The binder, an antibody Fv, covers a patch on a bacterial transcriptional regulator of the BolA family: the N-terminus and first helix, neighbouring strands, and the loop that joins them. Structures and changes in binding are all predictions, and none has been measured.

Target: MAMQAQEIEDLIRAEFPNAKITITDLAGDGNHYAAEVIDESFKGKNRVQQQRAVYAALKGKMDGSNGELHALALTTKAPD

Starting design: VH: QVQLVQSGGGLVKPGGSLRLSCAASGFTSSDSAASWIRQAPGKGLEWVSDINGDGSRTEYADFVKGRLTISRDNVKNSMYLHMNSLRVEDTAVYYCARGYKDKLVWGQGTLVTVSA VL: EIVMTQSPGTLSLSPGETATLSCRASQMRSLAFVAWYQQRRGQAPRLLIYGNSFRATDTPDRFRGSGSGTDFILTISRLEPEDFAVYYCQYVSSTSRTFGQGTKLEIK

Computed backbone of the complex, before any changes:
Amino acid sequence: MAMQAQEIEDLIRAEFPNAKITITDLAGDGNHYAAEVIDESFKGKNRVQQQRAVYAALKGKMDGSNGELHALALTTKAPD
Amino acid sequence: QVQLVQSGGGLVKPGGSLRLSCAASGFTSSDSAASWIRQAPGKGLEWVSDINGDGSRTEYADFVKGRLTISRDNVKNSMYLHMNSLRVEDTAVYYCARGYKDKLVWGQGTLVTVSA
Amino acid sequence: EIVMTQSPGTLSLSPGETATLSCRASQMRSLAFVAWYQQRRGQAPRLLIYGNSFRATDTPDRFRGSGSGTDFILTISRLEPEDFAVYYCQYVSSTSRTFGQGTKLEIK
């Protein structure tokens, strides 16, 4: 079962309740997404730290062999 | 064989209405993202609308202006383009496209002609 | 409004050559990307590239997408007879998609 954009957003928002989350369906196929997550908790963290926190929120659904989400291009930043 | 079968096109007068249908055959699921793209005769491609797998998100090109509405029926594994207040410039071949596994599957195209 | 401008309008080449097709966006908003489509005469379009540079399933590796800023390129190496078609770039965002006018790649 392919993961919907709303499910991705919901998982991220559960861990980052006040984040600004934008999701783009890159191929129009519901299977390849880009996401931008802007959150206050990212202040003082480098991009690897920020991205690891967001991937952790996805609860392993990015897993290779049986993952529900095959491709996610992730951009993270602190608010201006 | 996996395919999208389109129907519902034809000739209609300006101001008229049509419903285009796009039925999936051979798909193993009914919840993939889908879209409509059109192409006027001899012209380029123009995006019309997208709908996500459960129908909770829809997006439309600006020229649609509420005249065209995308919908889906996942029990029938079908999606639709409801066309109202049609104009001559809406004359085009309309293609449906739908995700299946890691690719897009396309319908054969349906001609809509809007003419007095 | 986003406008995608493709060049050249027509490109005439022979099998075995390399084609370079250009696409310029009037602007690139946050979390926006370019996709590339192929349309052979009398057929439905086919997605080749999404997310600027990722090949869609079944896209041969001789097709490469690249670009930076507002300028994007589709490169087709070792042209095959089936590659002579019309190519469209597409601006993709979370809320909208906009095609360019197309580049016709024709056999010399």
């Amino acid at each position: 079962m392919a993961m919907q954009a709303q499910e991705i957003e919901d998982l991220i928002r559960a861990e980052f309740p006040n984040a600004k989350i934008t999701i783009t369906d890159l191929a129009g196929d519901g299977n390849h997404y880009a996401a931008e997550v802007i959150d206050e908790s990212f202040k003082g963290k480098n991009r690897v730290q920020q991205q690891r926190a967001v991937y952790a929120a996805l609860k392993g659904k990015m897993d290779g062999s049986n993952g529900e989400l095959h491709a996610l291009a992730l951009t993270t930043k602190a608010p201006d | 064989q996996v395919q999208l079968v389109q129907s519902g096109g034809g000739l209609v007068k300006p101001g008229g209405s049509l419903r285009l249908s796009c039925a999936a055959s051979g798909f193993t699921s009914s919840d993939s993202a889908a879209s409509w793209i059109r192409q006027a005769p001899g012209k380029g491609l123009e995006w019309v609308s997208d709908i996500n797998g459960d129908g909770s998100r829809t997006e439309y090109a600006d020229f649609v202006k509420g005249r065209l509405t995308i919908s889906r029926d996942n029990v029938k594994n079908s999606m639709y383009l409801h066309m109202n207040s049609l104009r001559v410039e809406d004359t085009a071949v309309y293609y449906c496209a739908r995700g299946y596994k890691d690719k897009l599957v396309w319908g054969q195209g349906t001609l809509v002609t809007v003419s007095a | 409004e986003i406008v995608m401008t493709q060049s050249p309008g027509t490109l005439s080449l022979s099998p075995g050559e390399t084609a370079t097709l250009s696409c310029r966006a009037s602007q690139m908003r946050s979390l926006a990307f370019v996709a590339w489509y192929q349309q052979r005469r009398g057929q439905a379009p086919r997605l080749l590239i999404y997310g600027n540079s990722f090949r869609a399933t079944d896209t041969p590796d001789r097709f490469r997408g690249s670009g930076s800023g507002t300028d994007f390129i589709l490169t087709i190496s070792r042209l095959e007879p089936e590659d002579f078609a019309v190519y469209y770039c597409q601006y993709v965002s979370s809320t909208s998609r906009t095609f360019g006018q197309g580049t016709k790649l024709e056999i010399k």

Numbering is sequential along each chain. The heavy chain meets target Q4, Q6 and E9 and the loop around D29. The light chain lies across the strands at T22–T24 and A34–E36 and reaches L26, A27 and H32. Each mutant is compared with the incumbent, the best design so far.

## Mutant 1

Light-chain S94A, in CDR-L3, leaves computed binding about level. Serine and alanine both make a backbone hydrogen bond to target T24, so the hydroxyl appears dispensable. The starting design remains the incumbent.

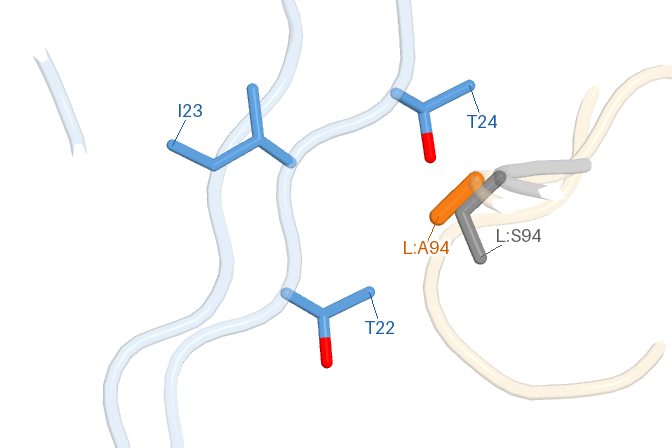
Light-chain S94A beside target T22, I23 and T24, with the old side chain gray, the new one orange and the target blue. The close-ups each come from a single predicted structure, whose polar contacts are dashed; only those that persist from model to model count as bonds in the text.

## Mutant 2

Light-chain S93T, one position earlier, has a roughly neutral predicted effect. Either residue only grazes target T24, leaving the added methyl little to do. It is not kept.

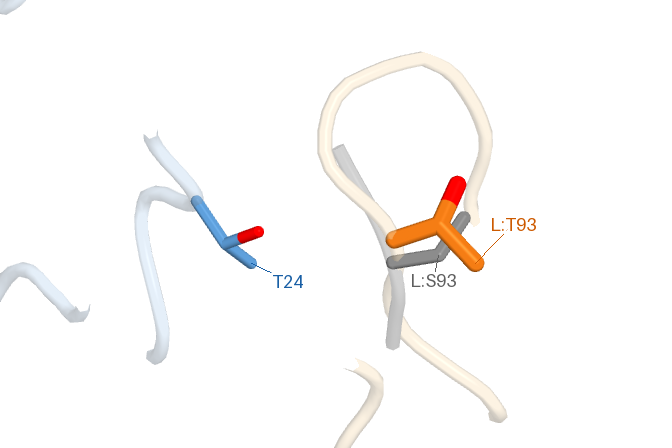
Light-chain S93T beside target T24.

## Mutant 3

Heavy-chain D31G/G53A with light-chain F33L/S94T is predicted to bind far worse. In the incumbent, both heavy-chain positions make backbone hydrogen bonds to target Q4, light-chain S94 makes one to T24, and light-chain F33 rests on L26 and A34. The mutant has no reliable placement, so the cause is unresolved.

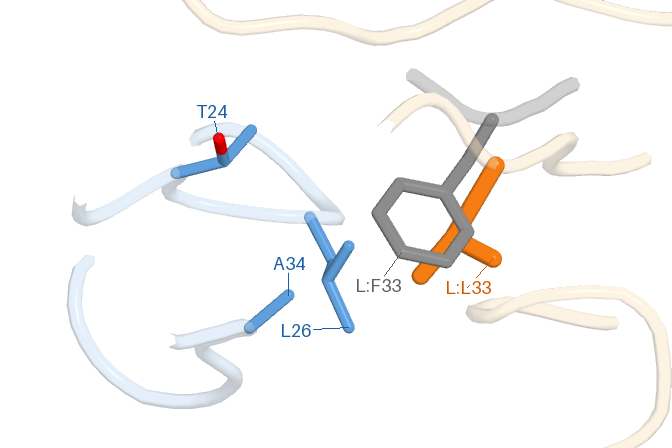
Light-chain F33L with target T24, L26 and A34.

## Mutant 4

With light-chain L31F, in CDR-L1, computed binding goes up. Leucine lies against target T22–T24 and A34–E36, with a backbone hydrogen bond to T24. Phenylalanine gives up I23 and T24 but keeps the rest and reaches T75. Its broad ring probably covers this strand surface better. This mutant becomes the incumbent.

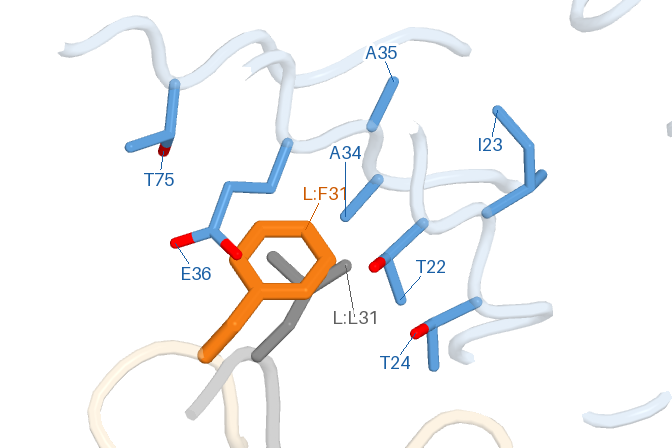
Light-chain L31F with target T22–T24, A34–E36 and T75.

## Mutant 5

Heavy-chain A33Y, in CDR-H1, has a strongly negative predicted effect. Alanine brushes target D25 and G28–G30, and tyrosine brushes the same residues except D29. The contacts do not explain so large a drop, though the ring may be too bulky here.

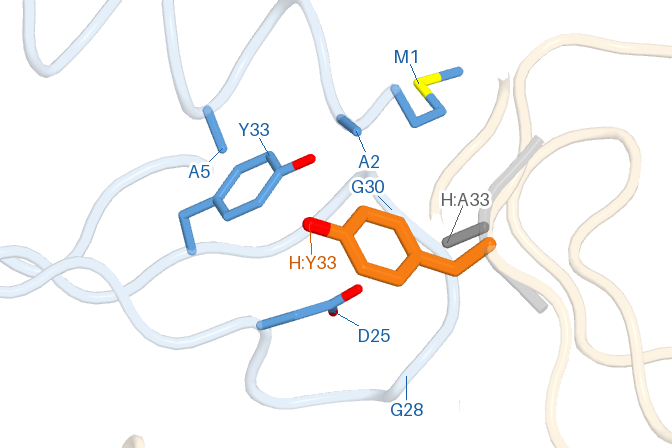
Heavy-chain A33Y with target M1, A2, A5, D25, G28, G30 and Y33.

## Mutant 6

For heavy-chain A33G/R57N with light-chain F33Y/G51N, computed binding goes down sharply, and no dependable pose emerges. Heavy-chain R57, in CDR-H2, had a hydrogen bond to target Q6 and a salt bridge to E9, and neutral asparagine cannot replace that charge. The light-chain substitutions add polar groups near target L26. Any of the four could contribute.

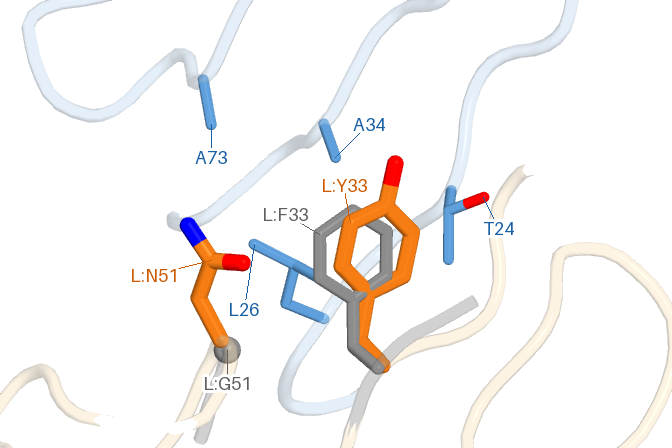
Light-chain F33Y/G51N with target T24, L26, A34 and A73.

## Mutant 7

Heavy-chain A33H/G99N with light-chain S93Y/S94Q is predicted to bind worse. The histidine hydrogen-bonds to the target G28 backbone, and both new heavy-chain residues press on D29. At target N31, a hydrogen bond from heavy-chain D102 replaces one from heavy-chain K101. Meanwhile light-chain Y93 has no lasting contact and Q94 loses the backbone bond to T24, which may offset the gains on the loop.

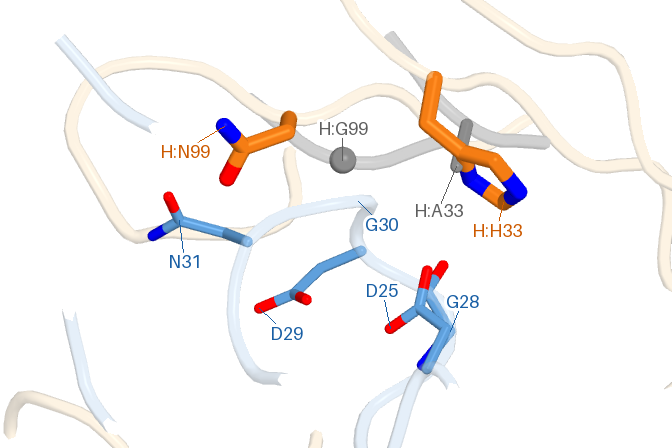
Heavy-chain A33H/G99N with target D25 and G28–N31.

## Mutant 8

The predicted effect of heavy-chain G99L with light-chain S30N/S93H/S94R is strongly negative. Of the original residues, only light-chain S94 has a firm contact, its backbone bond to target T24. All four replacements are larger, so crowding is plausible, but the modelled complex is too uncertain to show it.

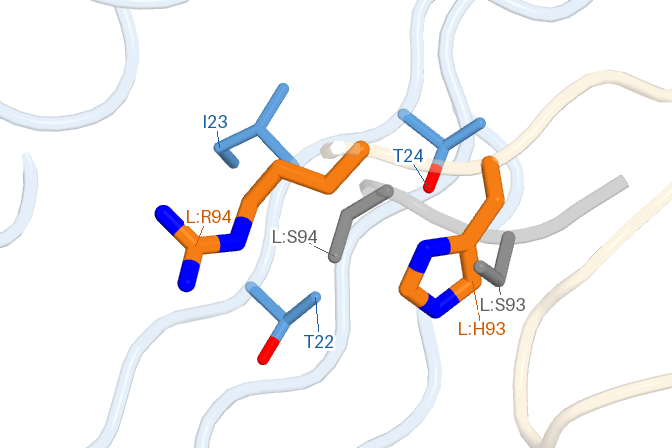
Light-chain S94R/S93H with target T22, I23 and T24.

## Mutant 9

Heavy-chain A33T with light-chain F31I/Y50F/G51H is predicted to bind much worse. It removes the ring covering the target strands and the hydroxyl of light-chain Y50, a framework residue lying on target L26, A27 and H32. It also enlarges two small residues beside the loop. Without a trustworthy pose, these effects cannot be separated.

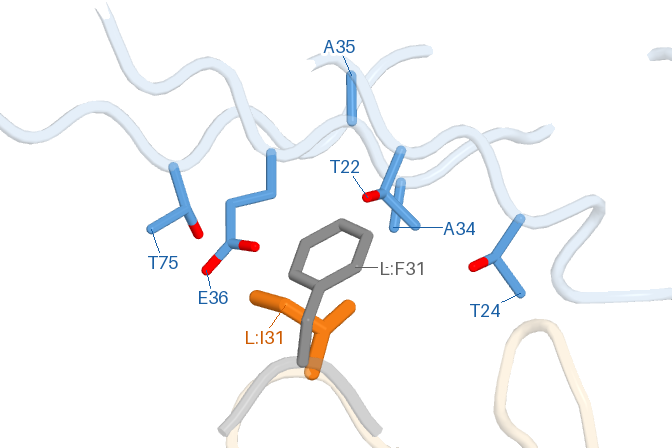
Light-chain F31I with target T22, T24, A34–E36 and T75.

## Mutant 10

Light-chain F31N makes computed binding go down. Asparagine keeps target T22 and E36 but loses A34, A35 and T75, and light-chain S94 loses its bond to T24. Together with the leucine result, this suggests that the site prefers a large nonpolar surface.

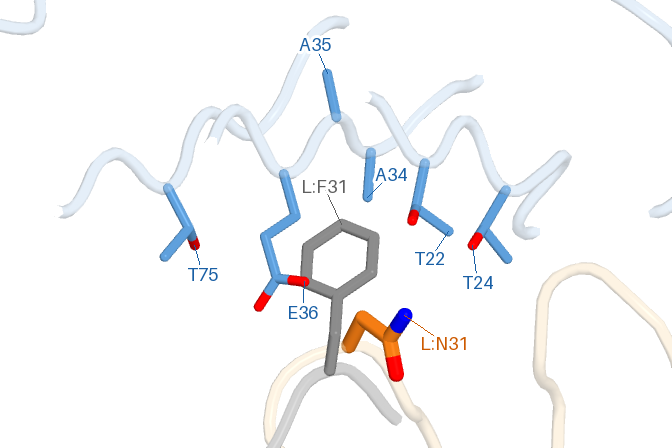
Light-chain F31N with target T22, T24, A34–E36 and T75.

## Mutant 11

With heavy-chain G99D/D102N and light-chain Y50H/G51E, computed binding goes down steeply. The mutant cannot be placed with confidence. Judging from the incumbent, it puts one acid near target D29 while removing another, adds one beside nonpolar L26, and shrinks the ring on L26, A27 and H32.

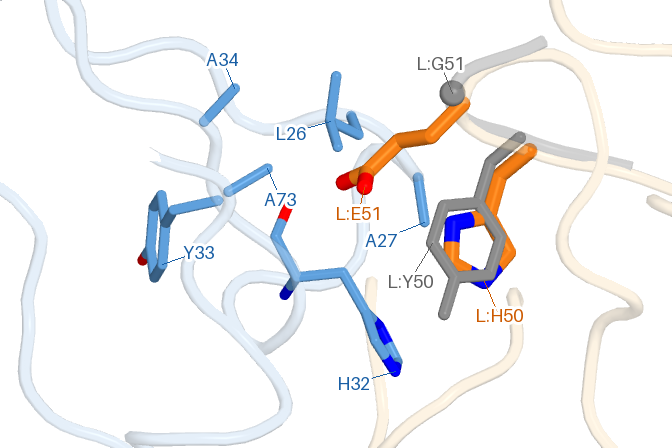
Light-chain Y50H/G51E, laid onto the earlier design's pose, with target L26, A27, H32, Y33, A34 and A73.

## Mutant 12

Heavy-chain A33Q/R57H with light-chain F31L/Y50Q has a large negative predicted effect and no reliable pose. The return to leucine undoes the earlier gain. The mutant also gives up the arginine paired with target E9 and the tyrosine on the loop, and each substitution's share is unknown.

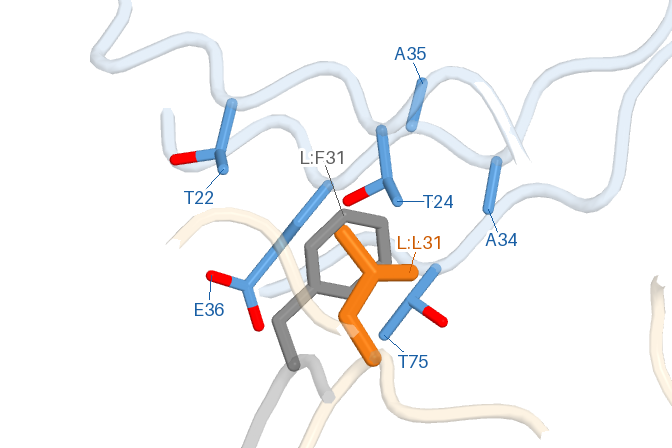
Light-chain F31L with target T22, T24, A34–E36 and T75.

## Mutant 13

Light-chain A56Y, in CDR-L2, is predicted to bind better. Alanine makes no stable contact, whereas tyrosine lies against target A27, D29 and H32 and hydrogen-bonds to D29. A long ring tipped with a hydroxyl seems well suited to this partly polar loop. It joins light-chain L31F in the incumbent.

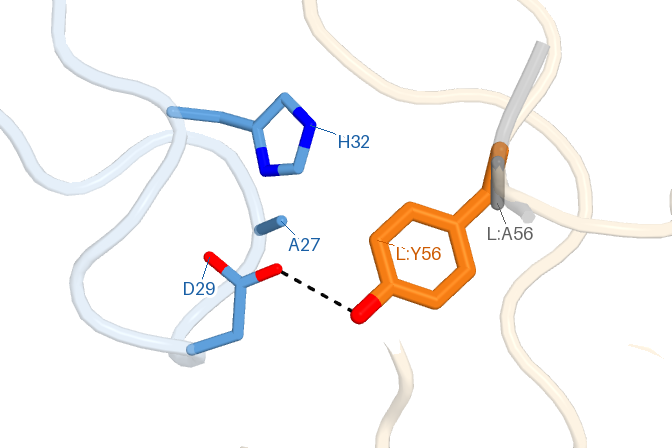
Light-chain A56Y with target A27, D29 and H32.

## Mutant 14

The predicted effect of heavy-chain D54K/R57S/G99W with light-chain S93L is negative. Lysine settles against target Q4, and tryptophan lies on G28 and D29, hydrogen-bonding to the G28 backbone. Serine loses the arginine's faint contact with the helix, while leucine still only skims T24. Backbone bonds from heavy-chain G53 to Q4 and light-chain S94 to T24 disappear, perhaps outweighing the new packing.

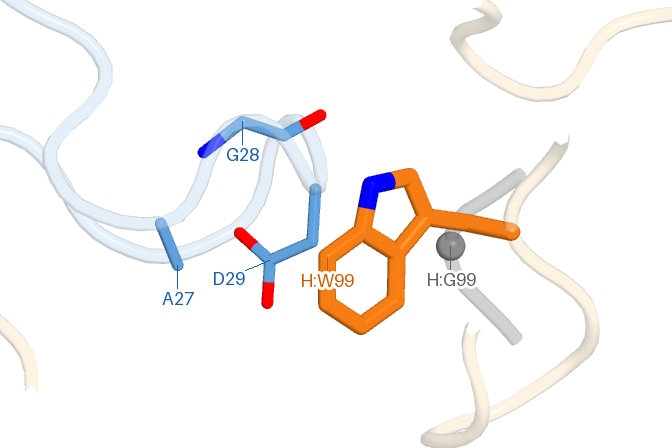
Heavy-chain G99W with target A27, G28 and D29.

## Mutant 15

For heavy-chain S32G/N52G/D102G with light-chain S93T, computed binding goes up. Heavy-chain D102, in CDR-H3, hydrogen-bonds to target H32 but sits close to the like-charged D29, and glycine removes both interactions. The other three new residues touch the target only lightly, while heavy-chain D31 gains a backbone bond to Q4 and heavy-chain D54 packs against it. Relief of repulsion and a closer fit at Q4 are both plausible, though no heavy-chain substitution is isolated. All four enter the incumbent.

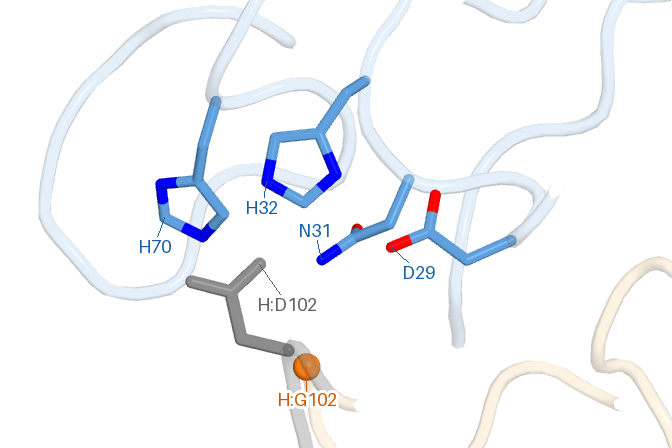
Heavy-chain D102G with target D29, N31, H32 and H70.

## Mutant 16

Heavy-chain A33R/D54A/R57H with light-chain R97Y is predicted to bind worse. The new arginine trades packing on target D29 for D25 and G28, bonding to the D25 backbone. However, light-chain position 97 loses its own bond to that backbone, alanine loosens the hold on Q4, and histidine loses the helix packing and E9 salt bridge. These losses probably dominate.

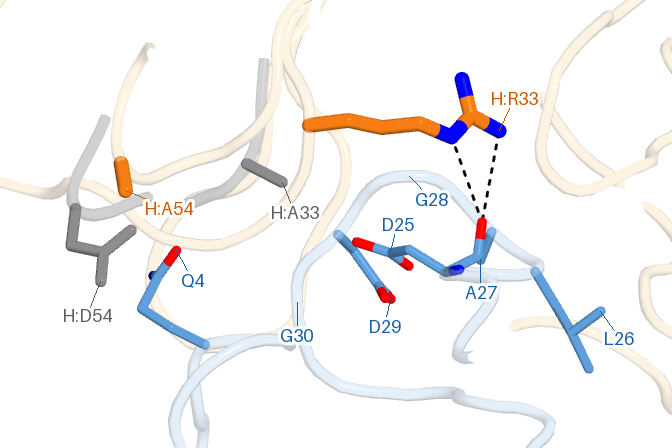
Heavy-chain A33R/D54A with target Q4 and D25–G30.

## Mutant 17

With heavy-chain A33G/S56D/G99L and light-chain F31R, computed binding goes down sharply. Glycine makes a backbone hydrogen bond with target D29, aspartate packs on Q6, and leucine on D29 and N31. Light-chain F33 gains T24, while heavy-chain D54 stops packing on Q4. Arginine forms a salt bridge with E36 but abandons T22, A34 and A35. An exposed charge pair may be poor compensation for that packing, although the substitution is not tested alone.

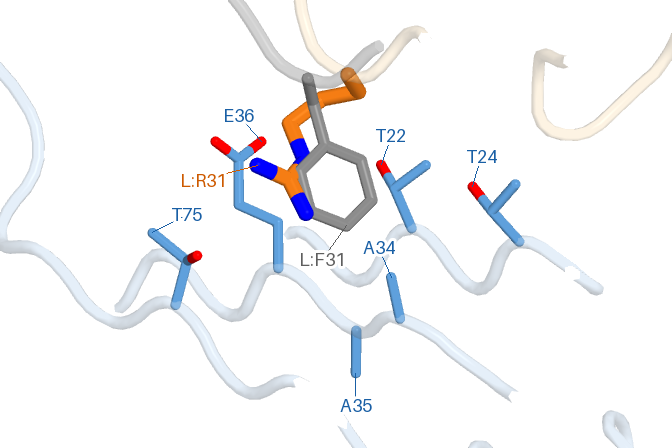
Light-chain F31R with target T22, T24 and A34–E36.

## Overall best

Mutant 15 is the best design, predicted to bind far better than the start and with a confidently modelled interface. It carries heavy-chain S32G/N52G/D102G and light-chain L31F/A56Y/S93T.

Final design: VH: QVQLVQSGGGLVKPGGSLRLSCAASGFTSSDGAASWIRQAPGKGLEWVSDIGGDGSRTEYADFVKGRLTISRDNVKNSMYLHMNSLRVEDTAVYYCARGYKGKLVWGQGTLVTVSA VL: EIVMTQSPGTLSLSPGETATLSCRASQMRSFAFVAWYQQRRGQAPRLLIYGNSFRYTDTPDRFRGSGSGTDFILTISRLEPEDFAVYYCQYVTSTSRTFGQGTKLEIK

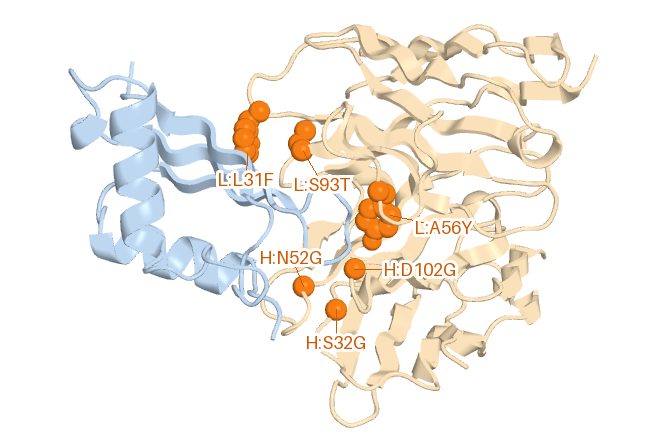
The whole final complex, with the target pale blue, the binder pale orange and side chains that differ from the start as orange spheres.

## What the target wants

The predictions most clearly favor two aromatics, each tested alone: phenylalanine at light-chain 31 over target T22 and A34–E36, and tyrosine at light-chain 56 against A27, D29 and H32. Light-chain F33, L47 and Y50 complete the nonpolar cover around target L26 and A27.

The best model also keeps heavy-chain R57 paired with target E9, light-chain R97 bonded to the D25 backbone, and backbone bonds from heavy-chain D31, G53 and D54 to Q4. Beside target D29, it has a small heavy-chain A33, a nonpolar L104 and glycine in place of the acid at 102.

The predictions disfavor a small polar residue at light-chain 31 and tyrosine at heavy-chain 33. With less certainty, since the evidence comes from combined substitutions, they also argue against replacing heavy-chain R57, enlarging heavy-chain G99 or light-chain G51, and leaving an acid next to target D29.